The target is uS7, a protein of the small ribosomal subunit, here from Alphaproteobacteria.

Target sequence: MSRRHKVLAREIIPDPKFSDFVVAKFMNAIMLHGKKSVAEKIVYDSFELIQKKVKQDPVVLFHQAIYHVGPYIEVRSRRIGGATYQVPGEVRQERRQALAIRWLIEASRKRNETTMIARLSSEIIDAANNRGVAVKKREDAHKVADANRAFSHYRW

The site spans strands carrying target residues E74 to Q86, helices carrying R102, W103 and V144 to F151, and adjoining loops. The binder is a nanobody, and both chains are numbered sequentially, without an antibody scheme.

Starting nanobody: QVQLQESGGGLVQPGGSLTLSCAASGYPFRKYLEGWFRQAPGKENEGVAAIYAETGSTTYADSVKGRFTISRDNAKDTVYLRMNSLKPEDTAIYYCASIYIGEEPEDSKLYWGQGTQVTVSS

Computed backbone of the complex, before any changes:
């Protein structure tokens, strides 16, 4: 029997506090210059601030934020005969999660709060409630993809 | 800030013609696609015609093929929709729309004009 033989062969170890793989991916994405302990402190302190602000489980809110930010459709640029085209397509689950993580971080960094901890906590709360800068980025991506799809039916 | 301004709408009799224009202003990054949508009362927004900036290729909804022509004047940064043989079914608010391409998919932006009314009625 193999409790110690269970190995996460796929590069991602869950976070040490919540045993959550998505939180671990979020920490890796925040990490600058290989400073993992700084990223961990930022994320865990942001989660503590979330709980103080809204009195809810911050891991649950974080997953709600990921859910709201991840796009279902996007455009990808493709070169065909020397011209560049935007090709609309559905977004696979792994890429939705990766984009949501990236967009949450980018949106947080653009906020006006004094610390990264405050910026992350506010953006995660907003995204969990289907608002904020990261959610707006998803909305814009959907609008561009939908417009491309509407005209692609007429290219034939 | 890219801004799109439609003009040329109005009241016209069946069988008549109108030309809509959509002037762009601001500092657009790279144009990818410019086109027209319309929304008739109680109906969904419908794509009418589009032109691709790089190739000049055009597309049209089946309901307007042969009657409408989309074109672009690069010097004026203006897109035109020439509408001939107008029918009462063409009555709608017409919106121009432009997609500007960025380096990443999320950098692309969709811009809308405010709309111009076209009414085909005797």
């Amino acid at each position: 029997m193999s409790r110690r033989h269970k190995v996460l062969a796929r590069e991602i170890i869950p976070d040490p506090k919540f045993s959550d793989f998505v939180v671990a991916k979020f920490m890796n994405a925040i990490m600058l210059h290989g400073k993992k302990s700084v990223a961990e402190k930022i994320v865990y302190d942001s989660f503590e601030l979330i709980q103080k602000k809204v009195k809810q489980d911050p891991v649950v809110l974080f997953h709600q934020a990921i859910y709201h930010v991840g796009p279902y459709i996007e455009v990808r640029s493709r070169r065909i005969g020397g011209a560049t085209y935007q090709v609309p397509g559905e977004v696979r689950q792994e890429r939705r999660q990766a984009l949501a993580i990236r967009w949450l971080i980018e949106a947080s960094r653009k906020r006006n709060e004094t610390t990264m901890i405050a910026r992350l906590s506010s953006e995660i709360i907003d995204a969990a409630n289907n608002r904020g800068v990261a959610v707006k980025k998803r909305e814009d991506a959907h609008k561009v993809a939908d417009a491309n799809r509407a005209f692609s039916h007429y290219r034939w | 800030q890219v801004q799109l301004q439609e003009s040329g709408g109005g009241l016209v009799q069946p069988g008549g013609s109108l030309t809509l224009s959509c002037a762009a202003s601001g500092y657009p990054f790279r144009k990818y696609l410019e086109g027209w949508f319309r929304q008739a009362p109680g109906k969904e927004n419908e794509g009418v015609a589009a032109i691709y900036a790089e190739t000049g290729s055009t597309t049209y909804a089946d309901s307007v093929k042969g009657r409408f022509t989309i074109s672009r004047d690069n010097a004026k940064d203006t897109v035109y929709l020439r509408m001939n043989s107008l029918k009462p079914e063409d009555t709608a608010i017409y919106y121009c729309a432009s997609i500007y391409i960025g380096e990443e998919p999320e950098d692309s932006k969709l811009y809308w004009g405010q709309g111009t009314q076209v009414t085909v009625s005797s």

All structures and binding outcomes here are computed, not measured. Initially, the nanobody's CDR1 and CDR2 meet target A83 to Q86 and F151, framework F37 rests on target A147, A150 and F151, and CDR3 reaches target V75, R102 and V144. Every substitution is made in the nanobody, on the running best.

Design 1, Y32→N/S57→D, gives a predicted increase in binding. In CDR1, N32 gives up the tyrosine's contacts with target Y85 and Q86, but binder Y52 takes over the hydrogen bond to the Q86 backbone. In CDR2, where serine had no stable contact, D57 hydrogen-bonds to target Y85 and pairs with R155. These gains plausibly outweigh the losses, which include binder K109's salt bridge to target D140. Both substitutions are carried forward.

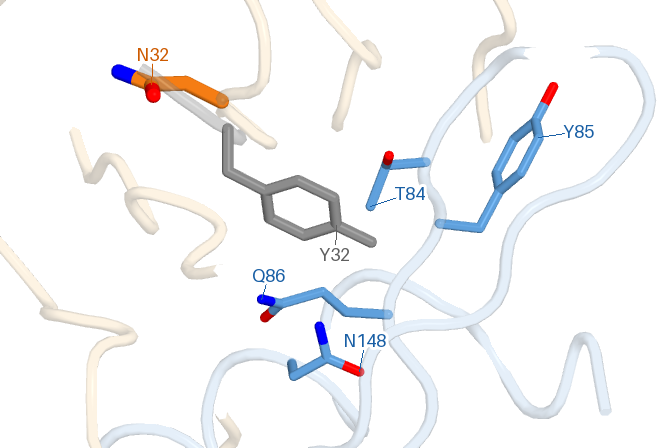
Y32→N near target T84, Y85, Q86 and N148, with the old side chain gray, the new one orange and target residues blue. Here and below, any dashes link polar atoms that lie close in one sampled model; some don't hold up in repeat predictions, and the text doesn't count them.

When design 2, G102→L/P105→D, is modelled, the complex is strongly destabilized, and no reliable pose emerges. In CDR3, G102 grazed target S77 and Q86, while P105 lay against E74 and R76. Leucine may not suit the backbone shape that glycine allows, and aspartate may repel target E74. Neither is kept.

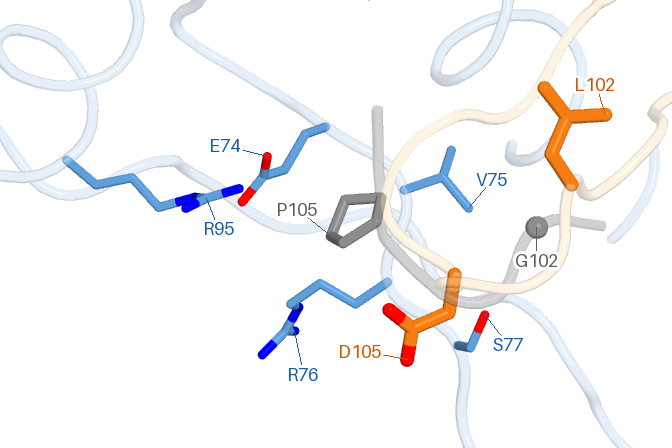
P105→D/G102→L, overlaid on the earlier pose, with target E74 to S77 and R95.

Design 3, T59→R/A97→L, is expected to bind less tightly than the running best and is dropped. CDR2's T59 hydrogen-bonded to the backbone of target F151 and touched R155, whereas arginine lies against W156. At the base of CDR3, L97 meets target F151 more fully than alanine did. That seems insufficient compensation, especially as binder Y52 also loses its bond to target Q86.

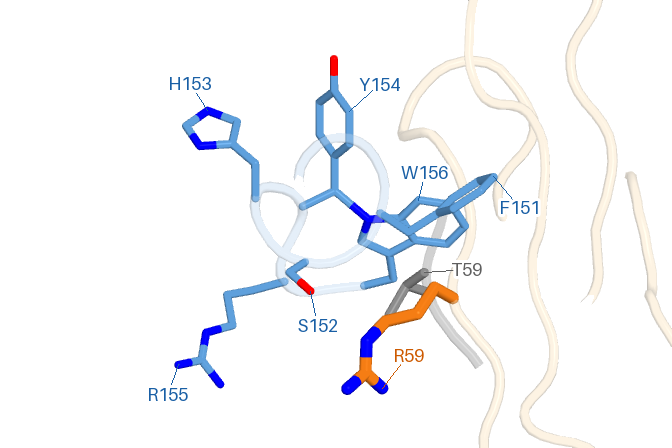
T59→R beside target F151 to W156.

For design 4, Y100→F/P105→R, computed binding falls sharply, and the pair is discarded. Either aromatic residue at CDR3 position 100 only skims target Q86. R105 forms a salt bridge with target E74 but brings its charge close to R76 and R95, so repulsion may outweigh the new pairing.

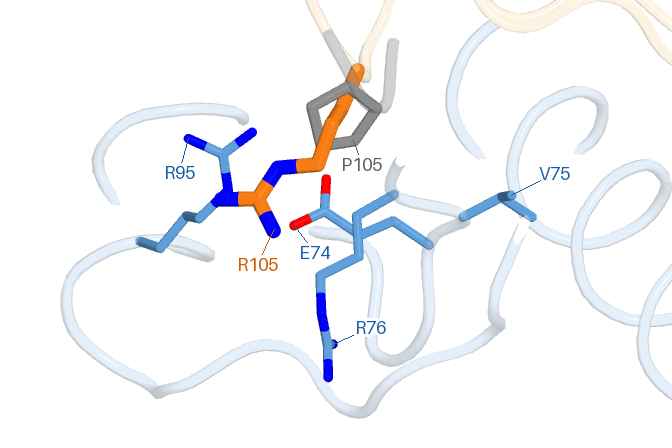
P105→R among target E74, V75, R76 and R95.

Modelling design 5, T59→F/I99→L, yields a less stable complex, so it is not retained. CDR3's L99 keeps isoleucine's contacts with target A147 and N148, and its backbone bonds to Q86. F59 still touches target R155 but has no hydroxyl for the F151 backbone. As in design 3, losing that bond is a possible cost.

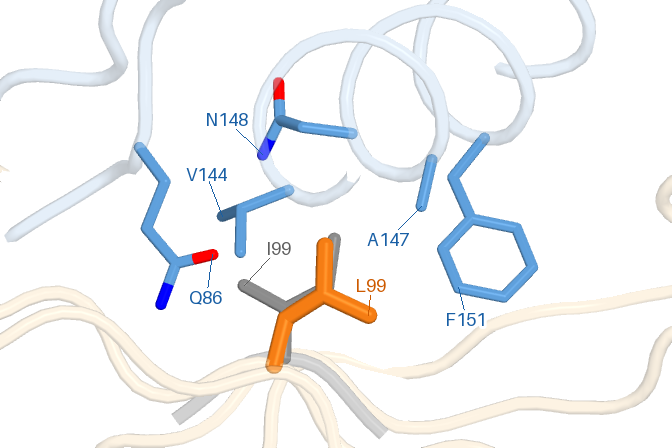
I99→L with target Q86, V144, A147, N148 and F151.

Design 6, P105→L/S108→N, is predicted to bind more tightly and becomes the running best. Where proline touched target E74 and R76, L105 lies against P71, E74, W103 and A141, a largely nonpolar patch that should suit leucine. Nearby in CDR3, N108 trades serine's hydrogen bond to target Q86 for one to the V75 backbone and also contacts V144. Either substitution, or both, could account for the gain.

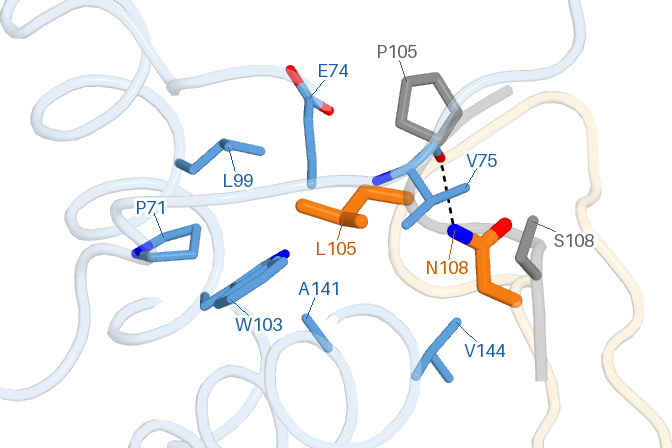
P105→L/S108→N with target P71, E74, V75, W103, A141 and V144.

Design 7, L33→R/T55→S, raises predicted affinity, and both substitutions are adopted. CDR1's L33 rested on target Q86 and F151. Arginine, with a long aliphatic stem and a polar tip, keeps the F151 contact while hydrogen-bonding to its backbone and to S152. In CDR2, S55 bonds to target Y85, which threonine only brushed. Binder E54 gains a salt bridge with target R79 and another bond to T84, although binder K31 now sits near R79 too.

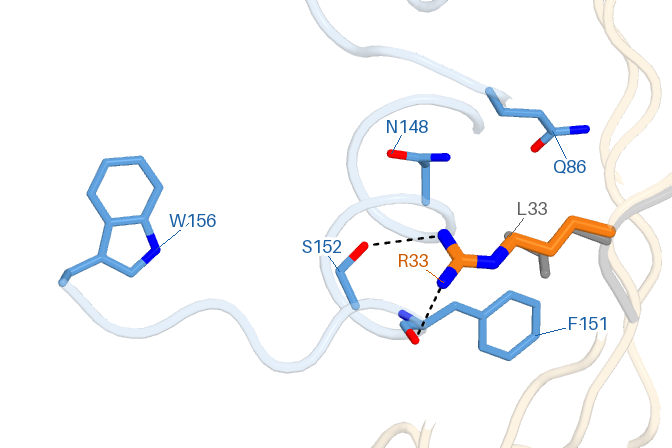
L33→R with target Q86, N148, F151, S152 and W156.

With design 8, A50→D/N108→I, the modelled complex is severely destabilized and has no dependable pose. CDR2's A50 sat against target F151, where a buried carboxylate would probably be costly. Isoleucine, in turn, cannot make asparagine's side-chain bond to the target V75 backbone. The running best stands.

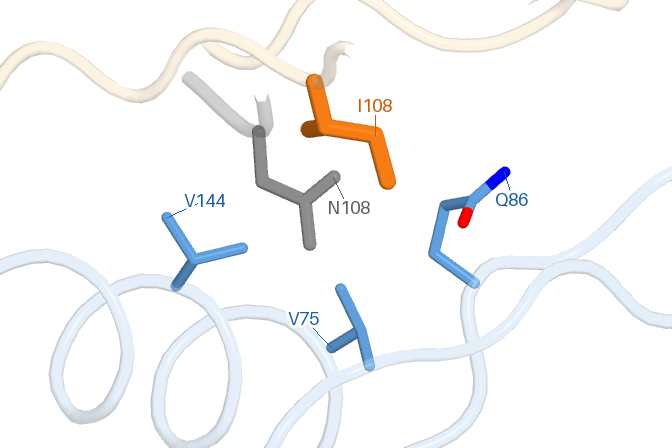
N108→I near target V75, Q86 and V144.

Design 9, R33→L/E54→G, is expected to bind far more weakly and is rejected. The restored leucine only grazes target Q86 and N148, without arginine's bonds to F151 and S152. Glycine loses all of E54's contacts with target R79, A83 and T84, and binder Y52 leaves Q86. Polar anchors thus disappear from both sides of the site, which may explain the size of the drop.

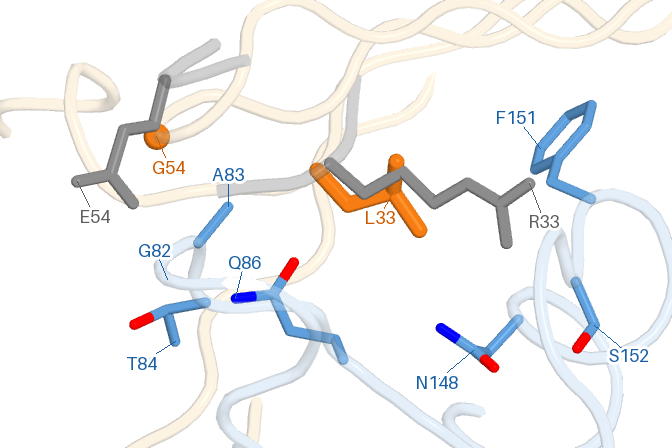
R33→L/E54→G with target G82 to T84, Q86, F151 and S152.

For design 10, I101→D/E106→K, predicted binding drops steeply, with no trustworthy pose. In CDR3, I101 lay along target V75, R76, S77 and Q86, packing that a small charged residue is unlikely to reproduce. Binder E106 touched target W103 and paired with R102, though near the target's own E106. Lysine would turn that pairing into repulsion. Neither substitution is kept.

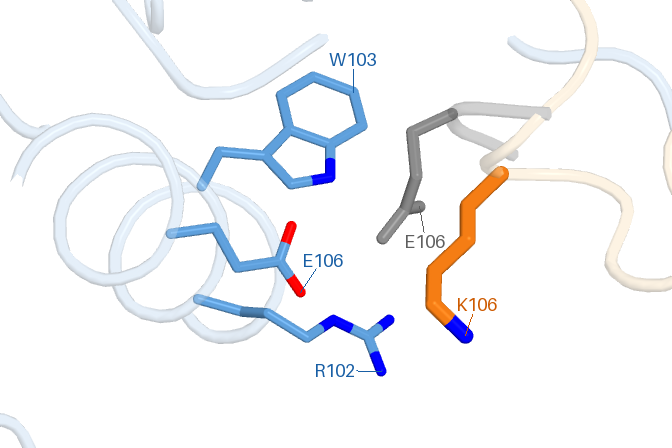
E106→K facing target R102, W103 and E106.

When design 11, K31→Y/L105→N, is modelled, the complex is destabilized, and the pair is set aside. CDR1's Y31 removes the like charge near target R79 but hardly reaches Q86. N105 exchanges leucine's broad packing for a hydrogen bond to target R102, and binder E106 loses R102 and W103. A new salt bridge from binder D107 to target K137 apparently does not make up the difference.

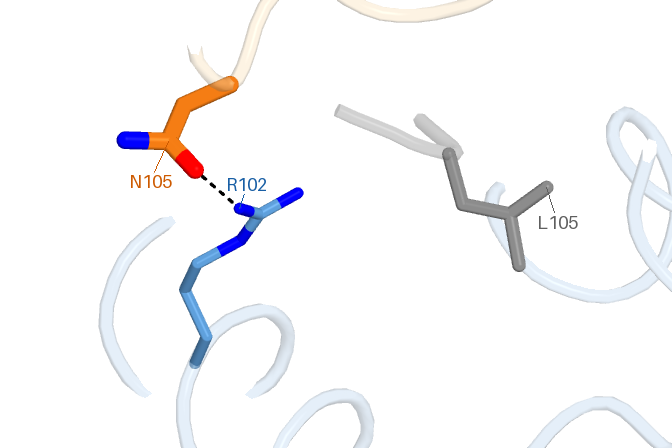
L105→N beside target R102, with the old binder overlaid on the new pose.

Design 12, G35→R/E54→K, is predicted to bind much less well and cannot be placed with confidence. CDR1's G35 lay just within reach of target F151, where arginine may not fit. K54 reverses the charge facing target R79 and cannot accept hydrogen bonds from T84. Both are discarded.

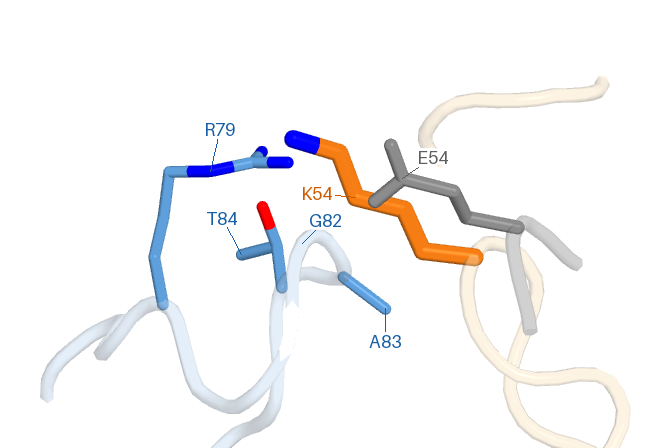
E54→K, overlaid on the earlier pose, with target R79 and G82 to T84.

Design 13, R33→H/Y52→F, causes a large decrease in computed binding and is not carried forward. The pose shifts, with the shorter H33 bonding to target Q86 instead of F151 and S152. F52, lacking tyrosine's hydroxyl, leaves target Y85 and Q86 for F151 and R155. Binder E54 and S55 also lose bonds to target T84 and Y85, suggesting that CDR2's contacts depend on one another.

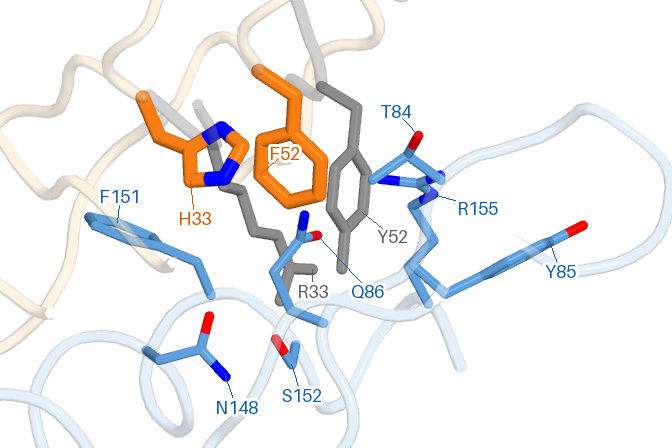
R33→H/Y52→F with target T84 to Q86, F151, S152 and R155.

Modelling design 14, T59→A/I101→P, greatly destabilizes the complex and leaves its pose uncertain. Alanine removes the hydroxyl available to the target F151 backbone. Proline may bend CDR3 away from the V75 to S77 stretch of the target that isoleucine covered. The running best is unchanged.

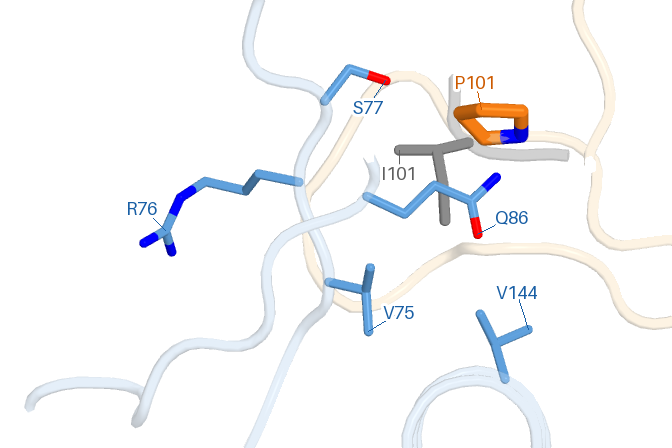
I101→P, overlaid on the earlier pose, with target V75 to S77, Q86 and V144.

Design 15, E34→D/Y52→W, is expected to bind far less tightly and is dropped. Either acid at CDR1 position 34 makes only marginal contact with target F151. W52 still lies on target Y85 and Q86 but loses the bond to the Q86 backbone, and binder S55 loses its bond to Y85. Aromatic packing alone may be insufficient here, though D34 could contribute to the decline.

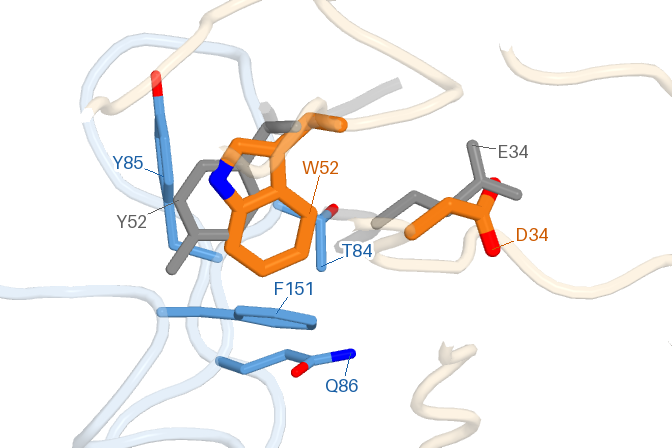
Y52→W/E34→D with target T84 to Q86 and F151.

For design 16, R33→E/L110→V, predicted binding decreases greatly, and neither substitution is retained. E33 touches target Q86 and F151 but cannot donate hydrogen bonds as arginine does. In CDR3, the shorter V110 keeps target A147 and swaps K143 for V144. Binder Y52 again leaves target Q86, so the cost probably extends beyond the substituted positions.

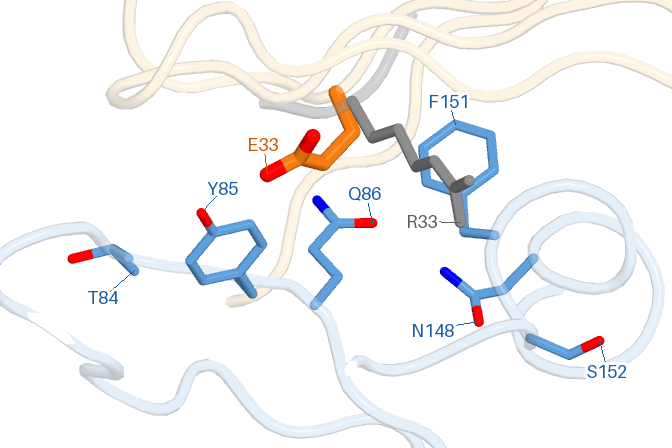
R33→E with target T84 to Q86, N148, F151 and S152.

The best overall is design 7, which carries Y32→N/L33→R/T55→S/S57→D/P105→L/S108→N. It has a confidently modelled interface and is predicted to bind far better than the starting nanobody.

Final nanobody: QVQLQESGGGLVQPGGSLTLSCAASGYPFRKNREGWFRQAPGKENEGVAAIYAESGDTTYADSVKGRFTISRDNAKDTVYLRMNSLKPEDTAIYYCASIYIGEELEDNKLYWGQGTQVTVSS

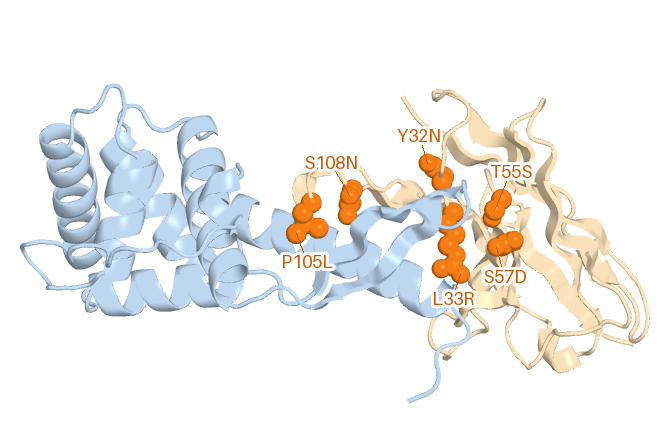
The final complex, with the target pale blue, the binder pale orange and side chains that differ from the start as orange spheres.

Since substitutions come in pairs, preferences at single positions remain inferences. Around target A147 and F151, the predictions favor nonpolar packing from binder F37, A50, I99 and L110, bordered by hydrogen-bond donors, namely arginine at 33 and threonine at 59. Along target R79 to Q86, they favor a polar CDR2, with tyrosine at 52, glutamate at 54, serine at 55 and aspartate at 57. In CDR3, they favor isoleucine at 101 along the target strand, leucine at 105 against target P71, W103 and A141, glutamate at 106 opposite target R102, and asparagine at 108 for the target V75 backbone.

The predictions argue against charge at binder positions 50, 101 and 105, lysine in place of the glutamates facing target arginines, and bulk at glycines 35 and 102. They also disfavor replacements at 33, 52, 59 and 108 that give up hydrogen bonds to the target's backbone, even when some packing survives.